# Minibinder variants against a bacterial PLD phosphodiesterase domain-containing protein

Target sequence: MRRVAMNNSKLFDNNSFYKAFECDLRRANQSVIIESPFITSRRMEHLLPILIKLRRKGVRVVVNTRNPEEHNEEYMIQAEEAVAAMQSIGIKVLYTVKHHRKLAIIDEGVLWEGSLNILSQGDSCEVMRRTYSNDLAEGMLRFIGASRWQR

Starting binder: GLEALERAFRKSMRQATADFVRDLEAADDSDDEVILQIAKTFFDVQEKLRDDYNRLKKELEALIAAAQ

Backbone model:
Amino acid sequence: MRRVAMNNSKLFDNNSFYKAFECDLRRANQSVIIESPFITSRRMEHLLPILIKLRRKGVRVVVNTRNPEEHNEEYMIQAEEAVAAMQSIGIKVLYTVKHHRKLAIIDEGVLWEGSLNILSQGDSCEVMRRTYSNDLAEGMLRFIGASRWQR
Amino acid sequence: GLEALERAFRKSMRQATADFVRDLEAADDSDDEVILQIAKTFFDVQEKLRDDYNRLKKELEALIAAAQ
């Protein structure tokens, strides 16, 4: 019987999430999957240097988001610019119609989930949970159908 | 008009991305500080292009409205 993974998790708010997530990103060795419906230029300014380094290390990166055309013009332009930048460094970008999930799965063993749009930045009252569990991370990968994205 | 303005903006943005990729390729074995600066330069260019586009679009829309 496998251990209950709940004692391997921690909660983060809008003040503590960003630094902790960036730390986990820098430590990735195999794969990063990020689901965020919105992408802003300000957030990408902080993330892109990290993502470049991951791609140079050979870490597979997949981003699933809304098609930029679903946004108003202000967000559409930012999303288009961010998608172009990510694709230019070898990140696979996928679109899901009416996408609203906020997830990250790192090395198939670190699961981030909650209320924060991972690729945009705000100061609203939010919660994110990080869980260290291969079982839960793999379960989420299956739930969202992500295993097909790595080919 | 507005369509030509948008085409020019998108062309400039594609060029900025191409320059970014070229800069990264030239800095393939550089340290984190160089990568950070290349990314910062790219975002500064994107921000300027976007700000110019938004300003010019607003001005052109006002001219169109005034002509009606």

All structures and outcomes here are computed, so each ranking reflects a prediction rather than a measurement.

Trial 1. Phe42Ile with Arg50Lys ranks far worse than the starting binder, which remains the parent. Both positions lie in the binder's second helix, where Phe42 rests against target Leu48 and Ala85. Arg50 hydrogen-bonds to target Ser41, lies along Ile77 and forms a salt bridge with Glu81. The variant cannot be placed reliably on the target. Isoleucine may leave the ring's space unfilled, and lysine keeps the charge but offers fewer hydrogen bonds; either could be responsible.

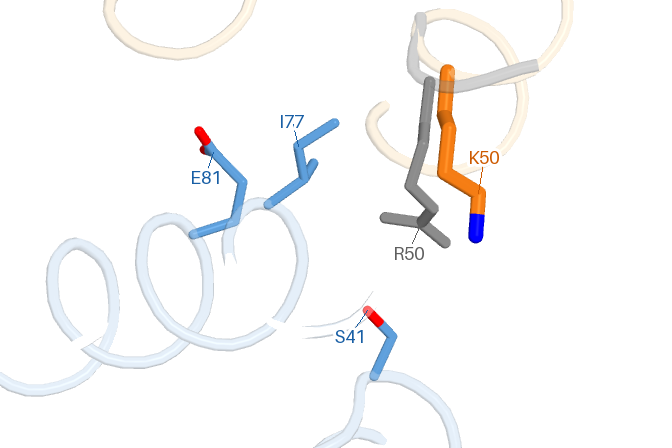
Arg50Lys is shown with the old side chain in gray, the new one in orange, and target Ser41, Ile77 and Glu81 in blue. Here and below, any dashes link polar atoms that lie close in one sampled model; the discussion ignores those that don't recur across predictions.

Trial 2. Combining Phe20Arg and Phe43Ala gives a design that ranks far worse, and the parent stays. Phe20, in the binder's first helix, covers target Leu48, Ile52 and Ile89, while Phe43, in the second, meets target Met44, Glu45 and Leu48. No dependable complex is predicted after the change. A charge on a hydrophobic patch and the loss of a large ring are both plausible costs.

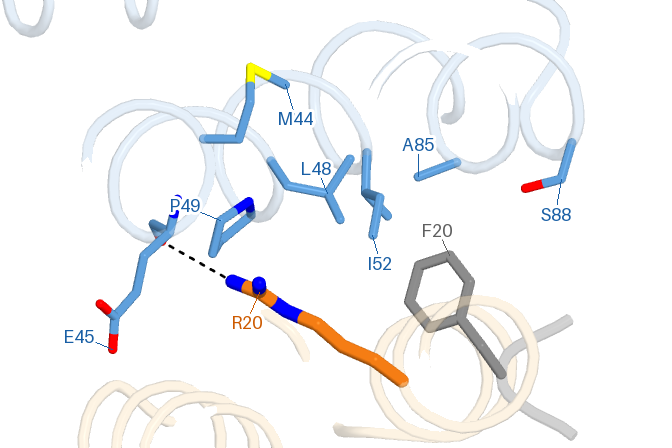
Phe20Arg is shown with nearby target residues, including Leu48, Ile52, Ala85 and Ser88.

Trial 3. With Ile35Met and Leu36Phe in its second helix, the binder ranks far worse, so neither is kept. Ile35 sits against target Ile52 and Arg56, whereas methionine only grazes Ile52 and Lys53. Binder Leu36 touches target Pro49, but phenylalanine finds no lasting partner. Binder Phe20 and Phe42 also lose target Ile89 and Leu48, respectively, suggesting that the new shapes disturb the fit beyond their own site.

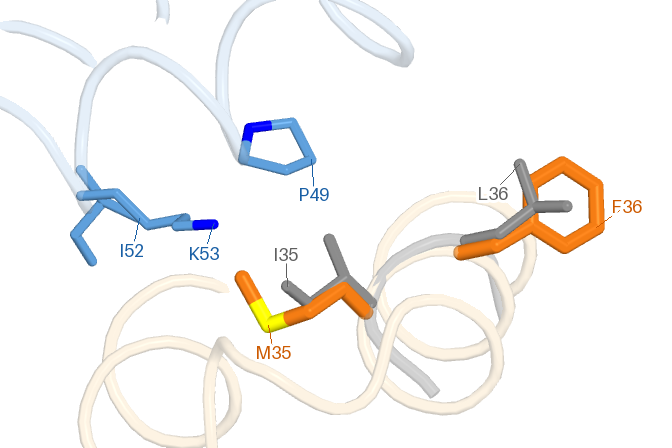
Ile35Met and Leu36Phe appear near target Pro49, Ile52 and Lys53, with the old binder laid onto the new pose.

Trial 4. Leu24Ile, in the first helix, ranks worse and is dropped. Leucine contacts target Ile52 and makes a backbone hydrogen bond to Arg56; isoleucine holds neither. New contacts appear, such as binder Glu6 with target Glu73, but binder Phe20, Ala39 and Phe42 each lose a hydrophobic partner. Since the two side chains are the same size, the likely cause is shape: isoleucine branches closer to the backbone.

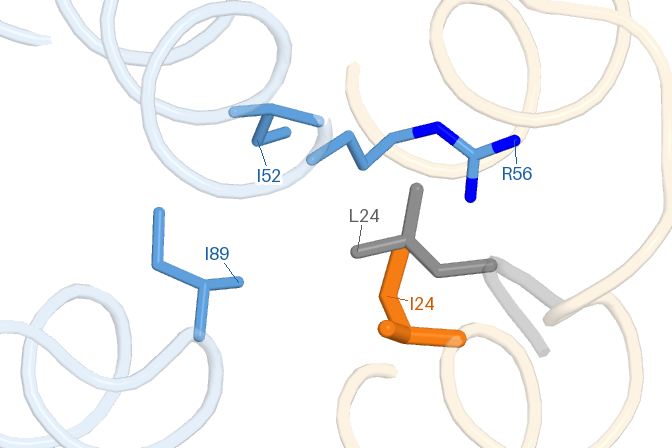
Leu24Ile is drawn beside target Ile52, Arg56 and Ile89.

Trial 5. The pair Asp29Leu and Ala39Leu ranks worse, leaving the parent unchanged. In the binder's loop, Leu29 leans on target Arg56, which aspartate hardly reaches. In the second helix, Leu39 adds target Leu48 and Ile52 to alanine's contact with Pro49. However, binder Phe20 and Phe42 both lose target Leu48, and Phe20 also loses Ile89. The larger residue at 39 may crowd out its neighbours, though it is not tested alone.

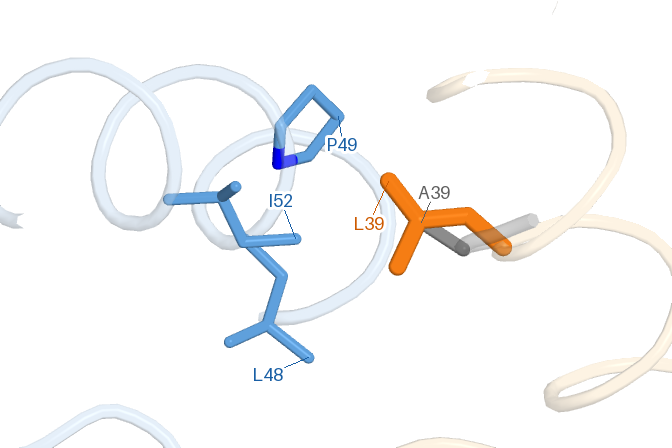
Ala39Leu is shown with target Leu48, Pro49 and Ile52.

Trial 6. Ala39Asp plus Phe43Met ranks far worse and is set aside. In the parent, Ala39 faces target Pro49, and Phe43 spans target Met44, Glu45 and Leu48. The variant's position is too uncertain to assign contacts. Aspartate probably brings charge into a tight nonpolar space, and flexible methionine may be a poor substitute for a broad ring.

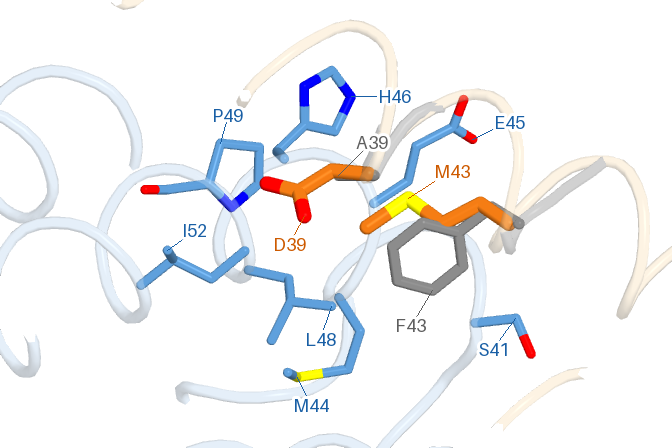
Phe43Met and Ala39Asp are laid onto the earlier design's pose, near target Met44, Glu45, Leu48 and Pro49.

Trial 7. Phe42Tyr ranks better and becomes the parent. The ring stays against target Ala85 but gives up Leu48, while binder Arg50 gains a contact with target Gln78. The added hydroxyl is the only chemical change and may shift how the second helix settles. It shows no hydrogen bond to the target in this complex, so the contacts explain the gain only partly.

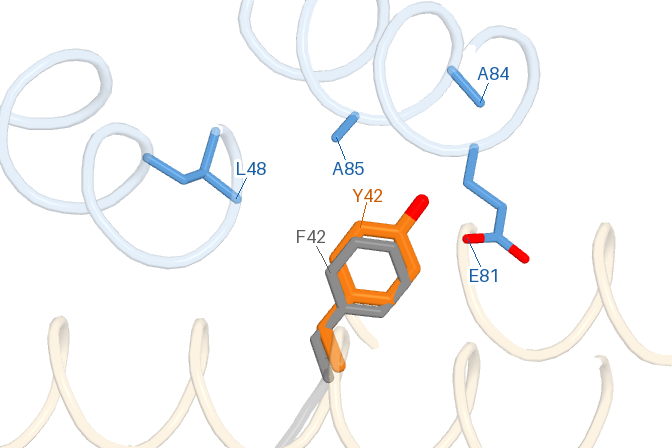
Phe42Tyr appears among target Leu48, Glu81, Ala84 and Ala85.

Trial 8. Leu24Glu and Asp29Glu together rank far worse than the new parent and are not kept. Glu24 retains leucine's contact with target Ile52 and its backbone hydrogen bond to Arg56, and adds a salt bridge to that arginine. Binder Glu29 still touches target Arg56 but lacks the salt bridge that Asp29 makes in this parent. One reading is that the new ion pair cannot repay the cost of holding a carboxylate against hydrophobic Ile52.

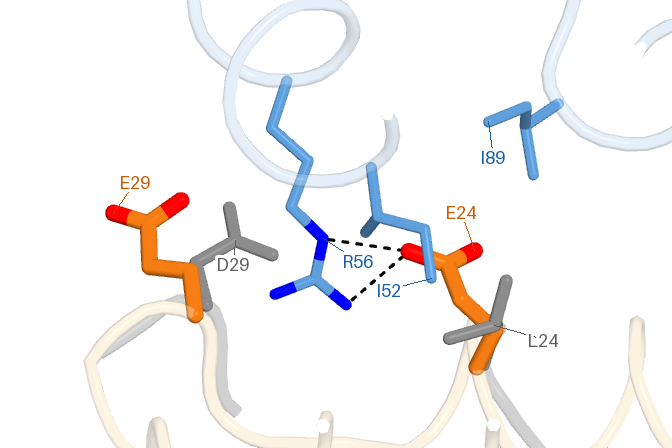
Leu24Glu and Asp29Glu are shown with target Ile52, Arg56 and Ile89.

Trial 9. The variant carrying Phe20Leu and Asp29Tyr ranks better, and both mutations pass into the parent. Leu20 touches target Ala85 in place of Leu48, Ile52 and Ile89. Tyr29 trades the salt bridge with target Arg56 for packing across both Arg56 and Ile52. Binder Thr17, Ile35 and Ala39 gain target Ala84, Pro49 and Leu48, respectively, although binder Leu24 loses its backbone hydrogen bond. The loop ring may cover more nonpolar surface while the smaller Leu20 lets the helices resettle, but their shares are not separated here.

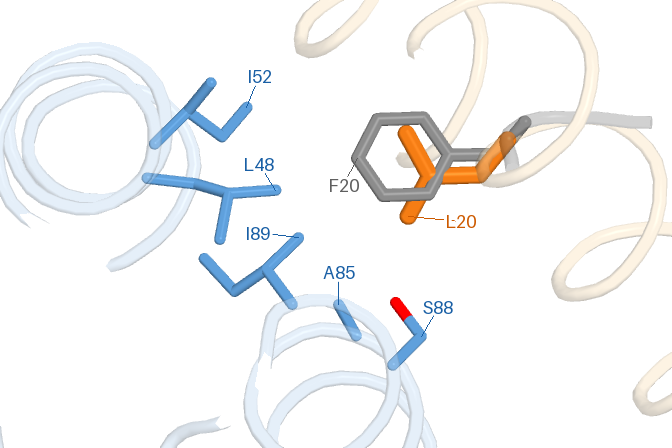
Phe20Leu is drawn with target Leu48, Ile52, Ala85, Ser88 and Ile89.

Trial 10. Asp44Pro with Lys57Arg, both in the second helix, ranks far worse, and the parent stands. Binder Asp44 lies near the like-charged target Glu45, and binder Lys57 forms a salt bridge with target Glu73. The variant yields no trustworthy arrangement. Arginine could in principle keep the bridge, so the likelier cause is proline, which removes the repelling charge but interrupts a helix's backbone hydrogen bonding.

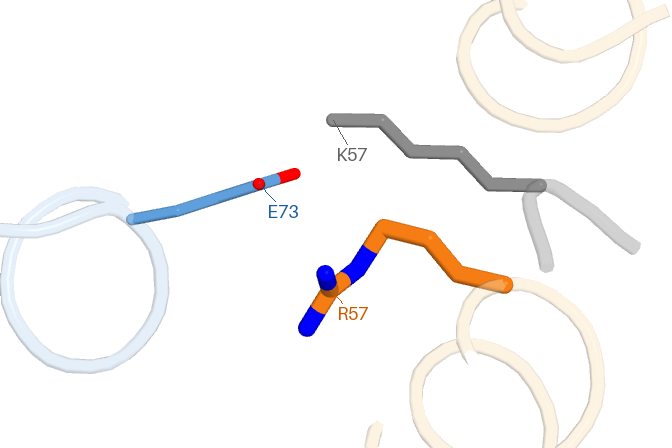
Lys57Arg is shown beside target Glu73.

Trial 11. Met13Gln and Asn54Leu produce a design that ranks better and takes over as parent. Position 13, in the first helix, only brushes the target with either residue. In the second helix, Asn54 has no stable partner, whereas leucine lies against target Glu73, Glu74 and Ile77. Binder Lys40, Phe43 and Lys57 also gain packing with target Glu45, Ala82 and Glu73, respectively. Leucine plausibly helps by covering Ile77 and the glutamates' carbon chains, and by favoring a helix, but neither mutation is tested alone.

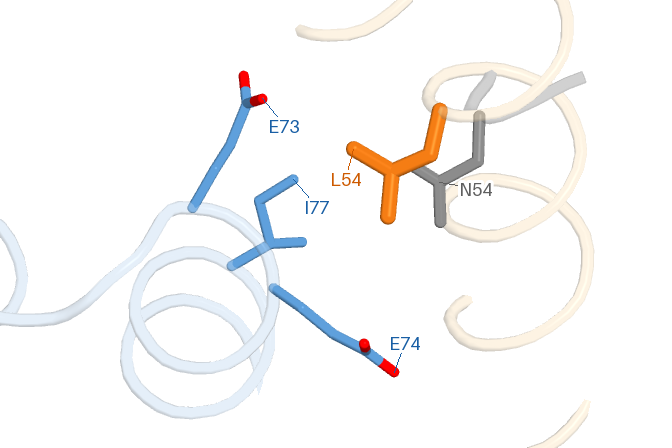
Asn54Leu appears with target Glu73, Glu74 and Ile77.

Trial 12. Ala67Leu ranks about the same as the parent and is not adopted. The position is at the far end of the second helix, where neither residue keeps contact with the target, so the extra hydrophobic surface presumably has nothing to cover.

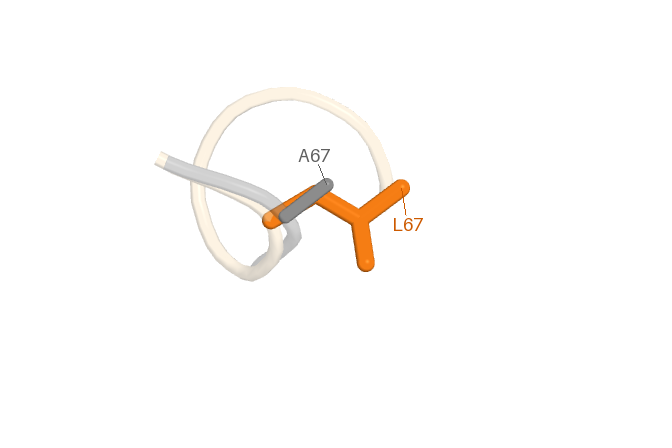
Ala67Leu is shown with no target residue close enough to draw.

Trial 13. Tyr42Phe with Gln46Ala leaves the ranking essentially unchanged, and the parent is retained. In this parent, Tyr42 hydrogen-bonds to the backbone of target Glu81; phenylalanine loses that bond but still rests on Glu81 and Ala85. One turn along, Ala46 touches target Glu81 as glutamine does. Binder Arg50 gains a hydrogen bond to target Ser41, while binder Phe43 loses target Ala82. These changes may offset each other, so the hydroxyl's advantage seems to depend on its surroundings.

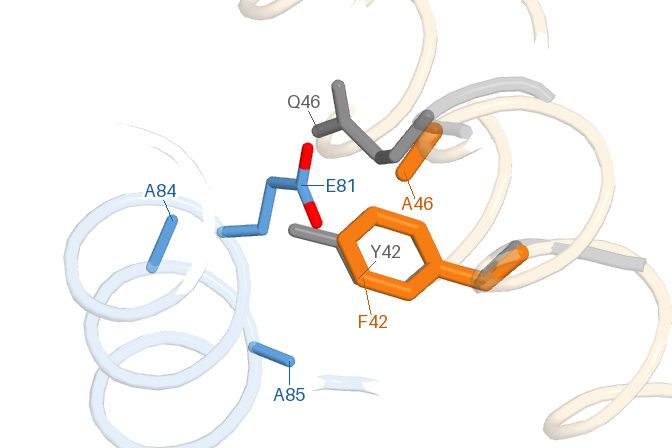
Tyr42Phe and Gln46Ala are drawn near target Glu81, Ala84 and Ala85.

Trial 14. Tyr29Leu ranks level with the parent, which keeps its tyrosine. Leucine gives up target Ile52 but stays against Arg56 and adds a backbone hydrogen bond to it. Elsewhere, binder Ile35 gains target Lys53, and binder Lys40 loses target Glu45. An aromatic ring appears unnecessary at this loop position, which also points to Ala39Leu as the likelier problem in trial 5.

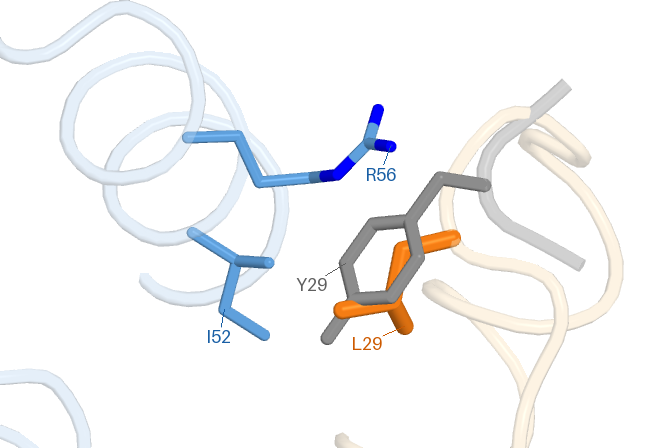
Tyr29Leu is shown with target Ile52 and Arg56.

Trial 15. Tyr29Ile and Ala62Glu make no clear difference to the ranking and are not carried forward. Ile29 keeps the contact with target Arg56 and loses Ile52, again suggesting that several bulky uncharged residues can lie along the arginine. Binder position 62, in the second helix, has no regular target contact before or after.

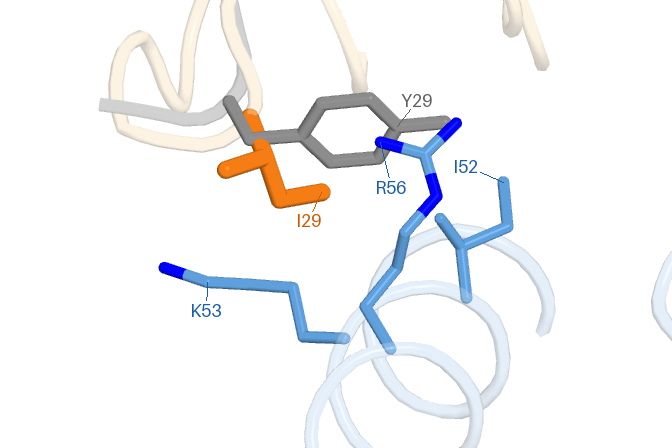
Tyr29Ile appears beside target Ile52, Lys53 and Arg56.

Trial 16. With Leu20Phe and Leu36Ala, the design ranks about the same, so the parent stays. Phe20 reaches target Leu48, Ile52 and Ile89 as well as Ala85, while Ala36 retains only a faint contact with target Pro49. A gain at one site may cancel a loss at the other. Alternatively, both changes may be neutral, which would point to Asp29Tyr as the source of the gain in trial 9.

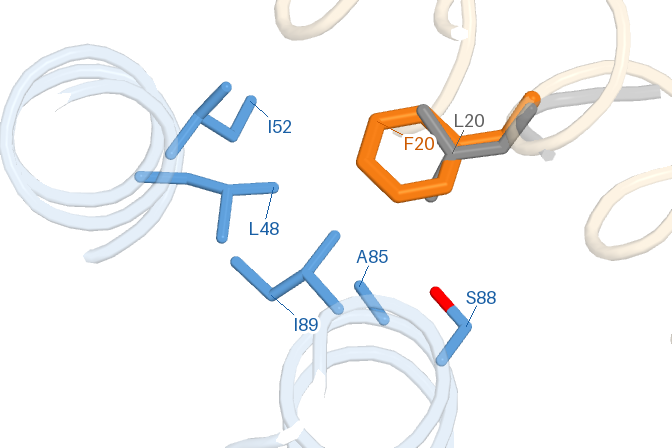
Leu20Phe is shown among target Leu48, Ile52, Ala85, Ser88 and Ile89.

The best design overall comes from trial 11 and carries Met13Gln, Phe20Leu, Asp29Tyr, Phe42Tyr and Asn54Leu. It ranks far better than the start, and its interface is predicted with confidence.

Final binder: GLEALERAFRKSQRQATADLVRDLEAADYSDDEVILQIAKTYFDVQEKLRDDYLRLKKELEALIAAAQ

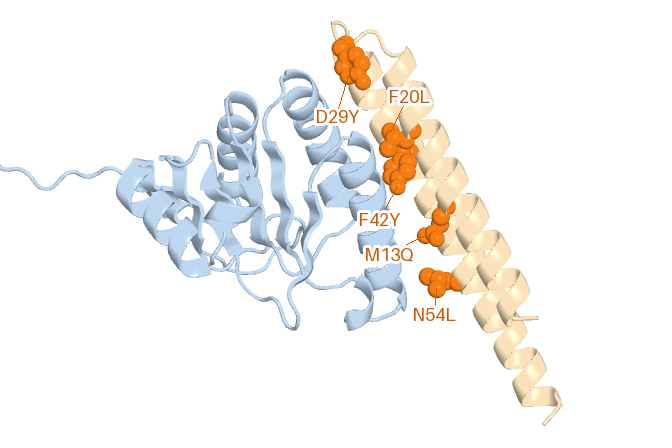
The whole final complex is shown with the target in pale blue, the binder in pale orange and the side chains that differ from the start as orange spheres.

The predictions favor a closely fitted hydrophobic face over target Leu48, Pro49, Ile52 and Ala85. On the binder, that means leucine or phenylalanine at 20, leucine at 24, isoleucine at 35, a small alanine at 39, and aromatic rings at 42 and 43, with tyrosine ahead of phenylalanine at 42 when changed alone. Tyrosine, leucine and isoleucine serve similarly at loop position 29, against target Arg56.

Around target Ile77, the favored design combines nonpolar cover from binder Phe9, Tyr53 and Leu54 with complementary charges. Binder Arg10, Arg50 and Lys57 pair with target Glu80, Glu81 and Glu73, respectively. At the other end of the interface, binder Asp32 pairs with target Lys53. Several of these roles are inferred only from the modelled contacts.

The predictions disfavor isoleucine at binder position 24. Judging from paired mutations, they also argue against charge at 20, 24 or 39, extra bulk at 39, methionine at 35 with phenylalanine at 36, loss of the rings at 42 or 43, and proline within the second helix. An added contact or salt bridge is not enough when the surrounding fit or chemistry suffers.